The target is a DUF59 domain-containing protein from Hyphomicrobiales.

Target sequence: MRDDEISPARRADDALRTLLDPETDVGIVDLGLIYALEVDSAGVATVVMTTTARGCPVADHLREAVAIRLAAVEGIERVDVTLTWDPPWTPDRMVRSD

Starting binder sequence: SPYVRTIDDLLAAFRAEIAAMDGRSEDEQRRILAAARERAARLAAQLPLSPKKRRRLRKLLRIYAEYAETGDPEVVAEFLYHRLEAVLYAP

This is the structural model for those sequences.
């Protein structure tokens, strides 16, 4: 049903939505940490991401967690994850409930 | 205002409190940061936060109390401010 009709890019997005920021327990997608996610026809996933502040102690761990989670997605053959703080994260990037 | 009605009020109070760290010795900065963390918790009790947000906030403040033991107080305070924004405003 849904799995047969879902693109690798959609599966990658769904997978990222399962990851939480370990300091806040807020989902990394809801927190606005994913600046870009692209999956090409060869199954190469390219992610540009950030953390809420430069030099965050868990930044490299989170980058690695993203890479590992996406590598397990059907249709993803390779994952390239880039951390950046340009532009810097701001709270406006979050999905807000109010 | 002597009381907190919104998340923005809490964050502004925290920012004002950690601004007092400027120019102080590291020991004084650590004491200011500790007081600011405790006050943030007390002010958050005045807000209508869900149980989920209260758990996230409690965890965040515990983690940052640990970071404050070994980290540069000014850097730890800046990181904590942004995580408070994230926890308090997230869905």
């Amino acid at each position: 049903m849904r799995d047969d009709e879902i693109s690798p890019a959609r599966r990658a997005d769904d997978a990222l939505r399962t990851l939480l920021d370990p300091e806040t327990d807020v989902g990394i997608v809801d927190l606005g940490l994913i600046y870009a996610l692209e999956v090409d026809s060869a199954g190469v996933a390219t992610v540009v991401m950030t953390t809420t502040a430069r030099g965050c102690p868990v930044a490299d761990h989170l980058r690695e967690a993203v890479a590992i989670r996406l590598a397990a997605v059907e249709g993803i053959e390779r994952v390239d994850v880039t951390l950046t703080w340009d532009p810097p994260w701001t709270p406006d990037r979050m999905v807000r409930s109010d | 205002s002597p009381y907190v009605r919104t998340i923005d009020d809490l964050l502004a109070a925290f920012r004002a409190e950690i601004a007092a760290m400027d120019g102080r010795s590291e020991d004084e900065q650590r004491r200011i940061l500790a007081a600011a963390r405790e006050r943030a918790a007390r002010l958050a009790a005045q807000l209508p936060l869900s149980p989920k947000k209260r758990r996230r906030l409690r965890k965040l403040l515990r983690i940052y109390a640990e970071y404050a033991e070994t980290g540069d107080p000014e850097v730890v305070a800046e990181f904590l401010y942004h995580r408070l924004e994230a926890v308090l405003y997230a869905p």

All structures and binding effects described here were computed, not measured.

## Mutant 1

Leu60→His, Tyr64→Arg and Val87→His together were predicted to be severely damaging to the starting binder. In binder helix 3, Tyr64 had hydrogen-bonded to target Glu23 and Leu60 had grazed it, while Val87 in helix 4 had rested against target Thr24. The mutant could not be placed reliably on the target, and no single substitution could be blamed.

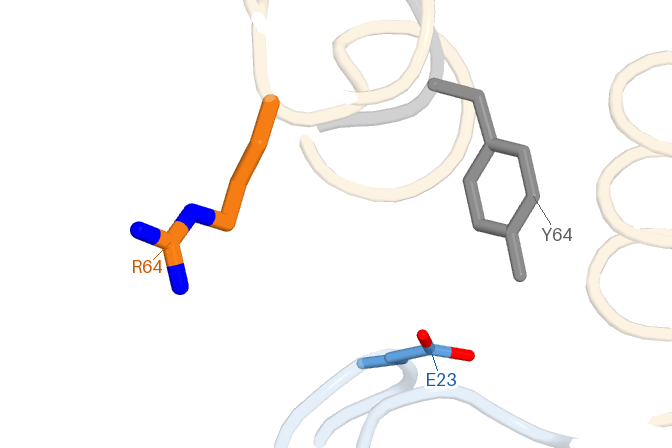
Tyr64→Arg overlaid on the earlier pose beside target Glu23, with the old side chain gray, the new one orange and the target blue. Dashes in these pictures mark polar contacts in a single prediction; some don't hold up in repeat predictions, and the text doesn't count them.

## Mutant 2

Tyr64→Asn alone was predicted to be damaging, so the starting design remained the running best. Tyrosine had both packed against target Glu23 and hydrogen-bonded to it, whereas asparagine gave no dependable binding geometry. Asparagine can also donate hydrogen bonds, but it probably lacked the ring's reach and packing surface.

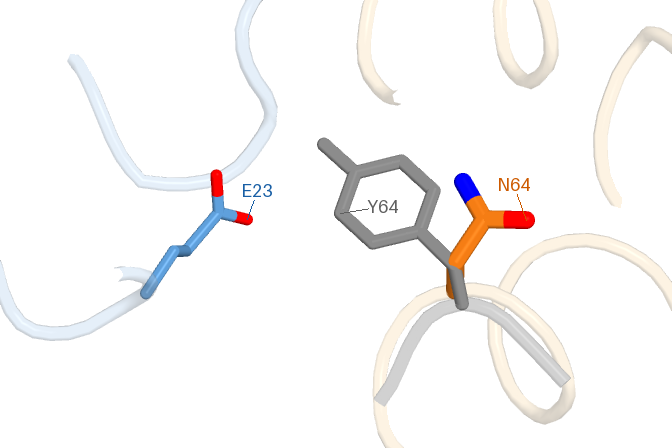
Tyr64→Asn beside target Glu23.

## Mutant 3

Tyr67→Arg, in helix 3, was predicted to be advantageous and became the running best. Tyrosine had hydrogen-bonded to target Glu23 and leaned on target Pro57. Arginine instead formed a salt bridge with Glu23, suggesting that pairing with this loop's negative charge was worth more than the ring's packing.

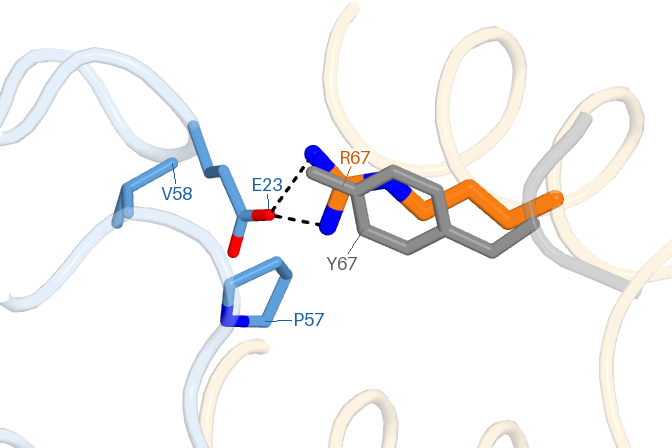
Tyr67→Arg with target Glu23, Pro57 and Val58.

## Mutant 4

At the same position, Arg67→Gln was predicted to be damaging. The salt bridge to target Glu23 became a neutral hydrogen bond, and new packing between binder His82 and target Thr52 did not compensate. Two neutral donors had now fared worse than arginine, pointing to charge as the useful property. Arg67 stayed.

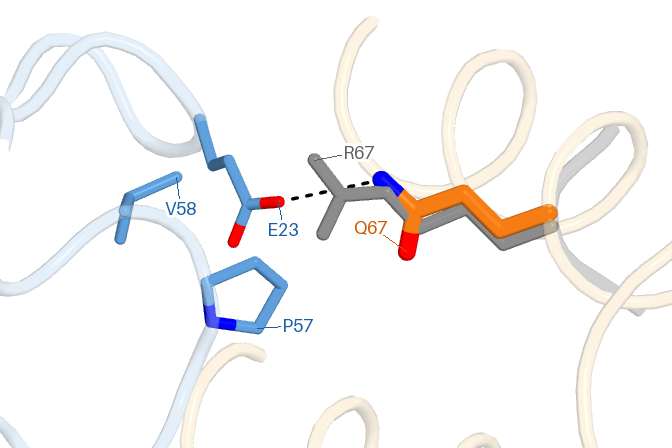
Arg67→Gln with target Glu23, Pro57 and Val58.

## Mutant 5

Tyr89→Phe, in helix 4, was predicted to be tolerated, with essentially no change. Either ring lay against target Arg96, so the hydroxyl appeared to contribute little. The running best kept tyrosine.

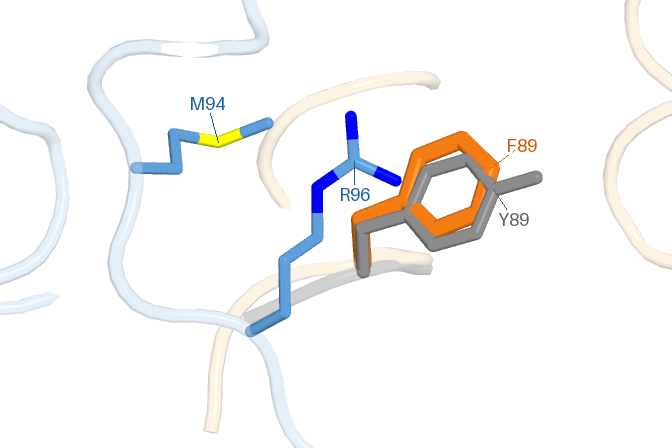
Tyr89→Phe with target Met94 and Arg96.

## Mutant 6

Combining Ile63→Arg, His82→Gln and Pro91→Tyr was predicted to be highly damaging. Ile63 in helix 3 had packed against target Glu23, His82 in helix 4 had brushed target Thr52, Ala53 and Trp89, and the binder's terminal Pro91 had touched target Asp30. No trustworthy complex emerged, and the three effects could not be separated.

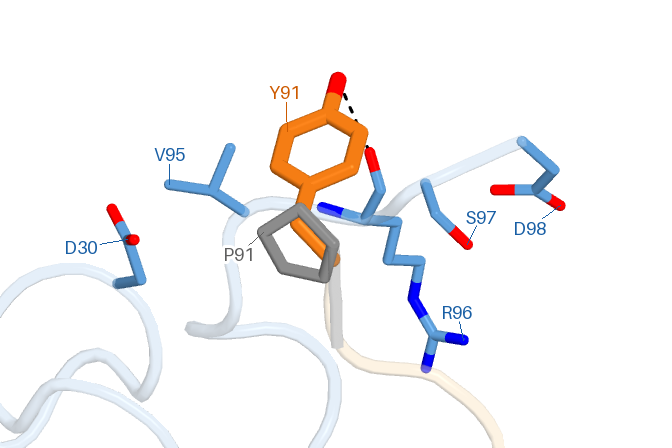
Binder Pro91→Tyr with target Asp30, Val95, Arg96 and Ser97.

## Mutant 7

Arg83→Trp, in helix 4, was predicted to be severely damaging. Arginine had formed a salt bridge with target Glu23, packed against Glu23 and Thr24, and hydrogen-bonded to Thr52. With tryptophan, the binder's placement became uncertain, plausibly because a bulky neutral ring could not replace a flexible cation beside an acidic loop.

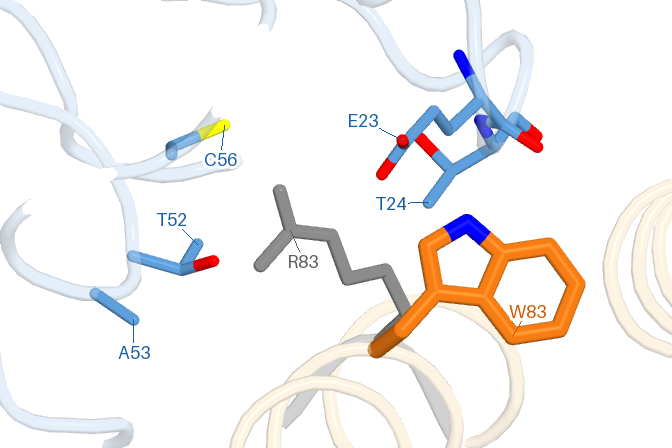
Arg83→Trp overlaid on the earlier pose, with target Glu23, Thr24 and Thr52.

## Mutant 8

Ile63→Tyr was predicted to be very damaging. Isoleucine had sat against target Glu23, and the mutant yielded no convincing complex. The longer aromatic side chain may have crowded a spot where several binder residues converged.

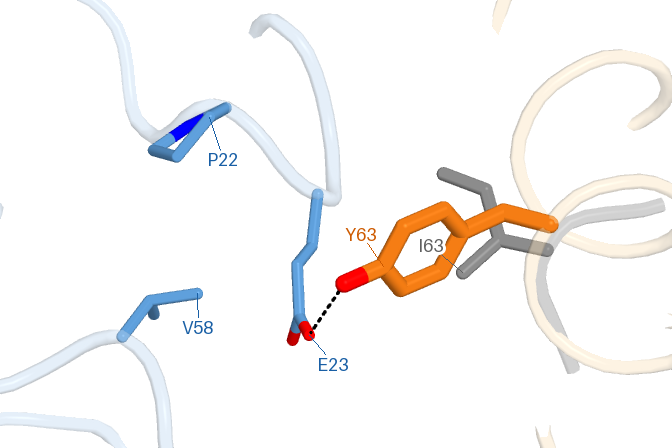
Ile63→Tyr with target Pro22, Glu23 and Val58.

## Mutant 9

Ala86→Gly, which removed one methyl group from helix 4, was predicted to be strongly damaging. Alanine had only skimmed target Thr24, Val26, Leu31 and Met94, yet the mutant had no reliable bound arrangement. Such light contacts did not explain so large an effect.

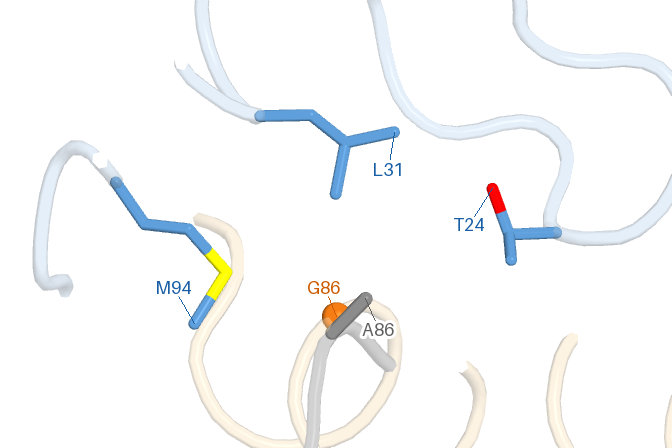
Ala86→Gly with target Thr24, Leu31 and Met94.

## Mutant 10

At the binder's C-terminus, Pro91→Arg was predicted to be advantageous and was carried forward. Packing against target Asp30 gave way to a hydrogen bond between the backbones of Arg91 and target Val95, and binder Lys53 gained a hydrogen bond to target Ser97. Proline is rigid and lacks an amide hydrogen, so replacing it may have let the tail pair with the target's backbone.

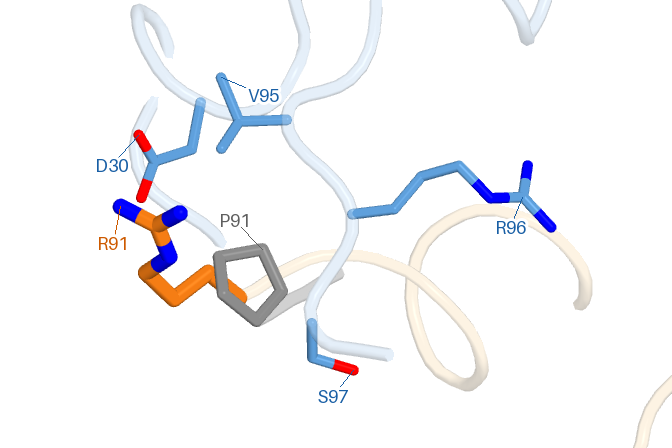
Binder Pro91→Arg with target Asp30, Val95, Arg96 and Ser97.

## Mutant 11

Phe79→Arg, Leu88→Gln and Ala90→Gly were jointly predicted to be severely damaging. In helix 4, Phe79 had packed against target Ala53 and Leu88 had just reached target Ser97, while Ala90 in the tail had met target Val26. The mutant found no well-defined position. Loss of nonpolar surface was a possible cause, although no substitution was tested alone.

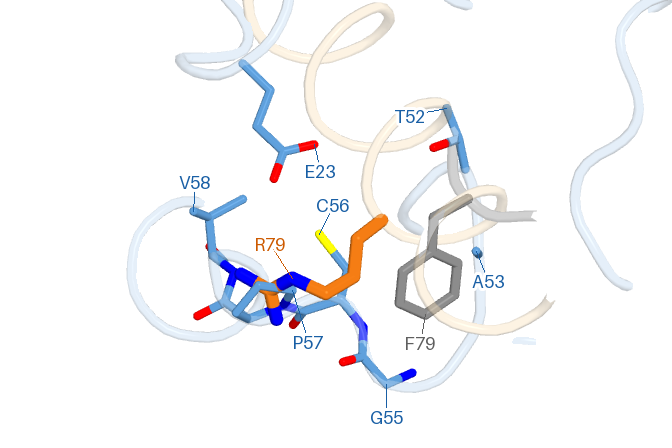
Phe79→Arg overlaid on the earlier pose, with target Ala53, Gly55, Cys56 and Pro57.

## Mutant 12

Arg83→Tyr was predicted to be highly damaging. Arginine had linked target Glu23, Thr24 and Thr52, and no credible complex was obtained with tyrosine. As with tryptophan, an uncharged ring seemed a poor replacement, even one able to form a hydrogen bond.

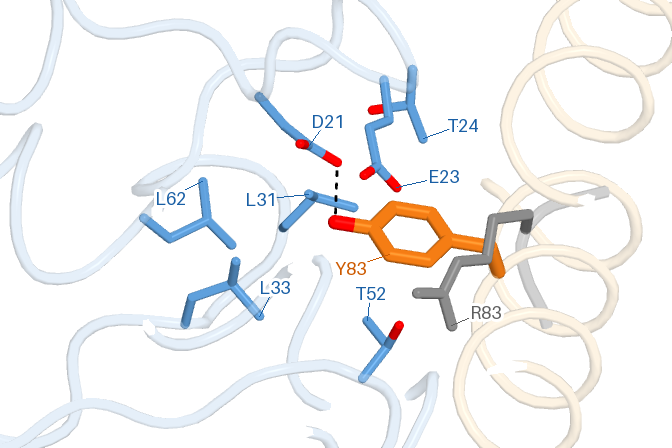
Arg83→Tyr with target Asp21, Glu23, Thr24 and Thr52.

## Mutant 13

Arg83→Lys was predicted to be advantageous and joined the running best. Lysine lost the hydrogen bond to target Thr52 but kept the packing against Thr24 and formed salt bridges with both Asp21 and Glu23. Binder His82 also settled against target Thr52. The position apparently needed a positive charge, and lysine's compact ammonium group may have fitted the two carboxylates better.

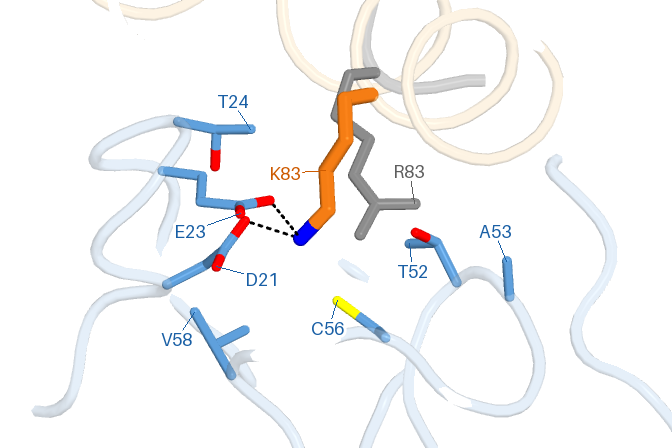
Arg83→Lys with target Asp21, Glu23, Thr24 and Thr52.

## Mutant 14

The combination of Leu60→Lys, Glu85→Tyr and Tyr89→Asp was predicted to be very damaging. Leu60 had packed against target Glu23, and Glu85 in helix 4 against target Pro91. Tyr89 had lain against target Arg96 and shared a backbone hydrogen bond with target Ser97. The mutant could not be positioned with confidence, leaving it unclear which substitution mattered most.

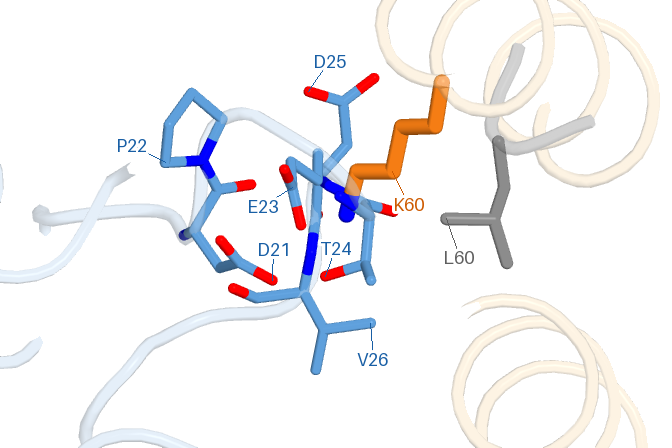
Leu60→Lys overlaid on the earlier pose, with the target loop from Asp21 to Val26.

## Mutant 15

Val75→Leu, Glu85→Gln and Ala86→Gly, all in helix 4, were together predicted to be advantageous, and all were kept. Position 75 had no lasting target contact before or after, Gln85 packed against target Pro91 as glutamate had, and Gly86 made only glancing contacts. Binder His82 gained a hydrogen bond to the backbone of target Thr52, and the backbone of binder Tyr89 gained one to target Ser97, while binder Ala90 lost its packing against target Val26.

Ala86→Gly alone had been strongly damaging in the earlier prediction, so its effect appeared to depend on the surrounding sequence. The contacts did not reveal why, or which substitution brought the gain.

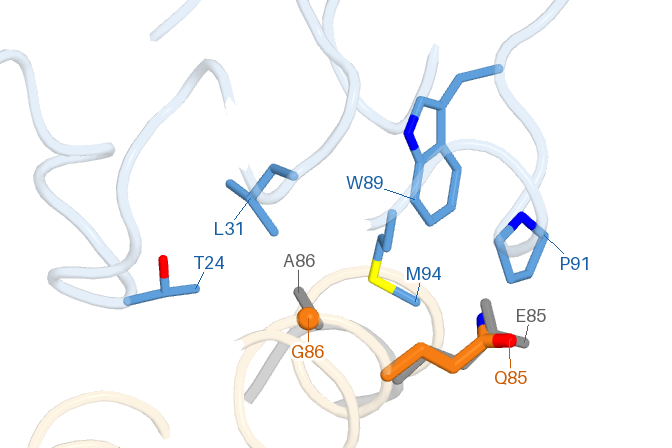
Glu85→Gln and Ala86→Gly with target Thr24, Leu31, Trp89, Pro91 and Met94.

## Mutant 16

His82→Thr was predicted to be advantageous and became the running best. Histidine had hydrogen-bonded to the backbone of target Thr52 and packed against target Thr52 and Trp89. Threonine gave up Trp89 but still packed against Thr52 and hydrogen-bonded to it, while binder Arg55 gained a salt bridge with target Asp25. The smaller polar side chain may have let the binder seat more favorably.

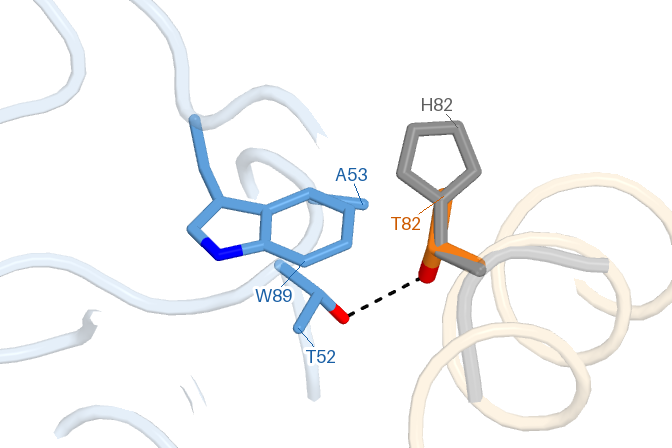
His82→Thr with target Thr52, Ala53 and Trp89.

## The final design

Mutant 16 was the best overall, and its predicted binding was far better than that of the starting design. It carried Tyr67→Arg, Val75→Leu, His82→Thr, Arg83→Lys, Glu85→Gln, Ala86→Gly and Pro91→Arg, and its interface was modelled with confidence.

Final binder sequence: SPYVRTIDDLLAAFRAEIAAMDGRSEDEQRRILAAARERAARLAAQLPLSPKKRRRLRKLLRIYAERAETGDPELVAEFLYTKLQGVLYAR

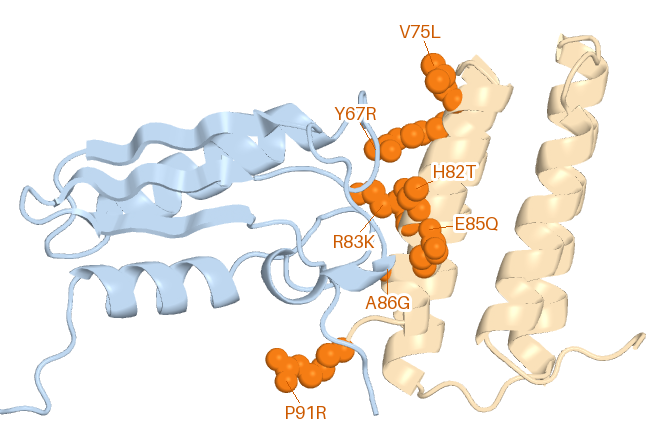
The final complex, with the target pale blue, the binder pale orange and the side chains that differ from the start as orange spheres.

## What the target wants from a binder

The predictions chiefly favored positive charge around the target's acidic loop. Binder Lys83 paired with target Asp21 and Glu23, binder Arg67 with target Glu23, and binder Arg55 and Lys59 with target Asp25, whose backbone also accepted a hydrogen bond from binder Arg56. Uncharged packing accompanied these pairs, with binder Leu60, Ile63 and Tyr64 around target Glu23 and binder Val87 against target Thr24.

Elsewhere, the favored binder had an aromatic Phe79 against the target loop from Ala53 to Pro57, a small polar Thr82 at target Thr52, and either tyrosine or phenylalanine at position 89 against target Arg96. Arginine was preferred to proline at binder position 91. In the final model it paired backbones with target Val95 and formed a salt bridge with target Asp30, despite lying near the like charge of target Arg17.

The predictions argued against aromatic rings at binder positions 63 and 83, neutral side chains at 67, and shortening Tyr64 to asparagine. Mutants with positive residues at packing positions 60, 63, 64 or 79 also fared badly, although each carried other substitutions. Glycine at 86 was favored only as part of a later combination, and would need testing again in any new sequence.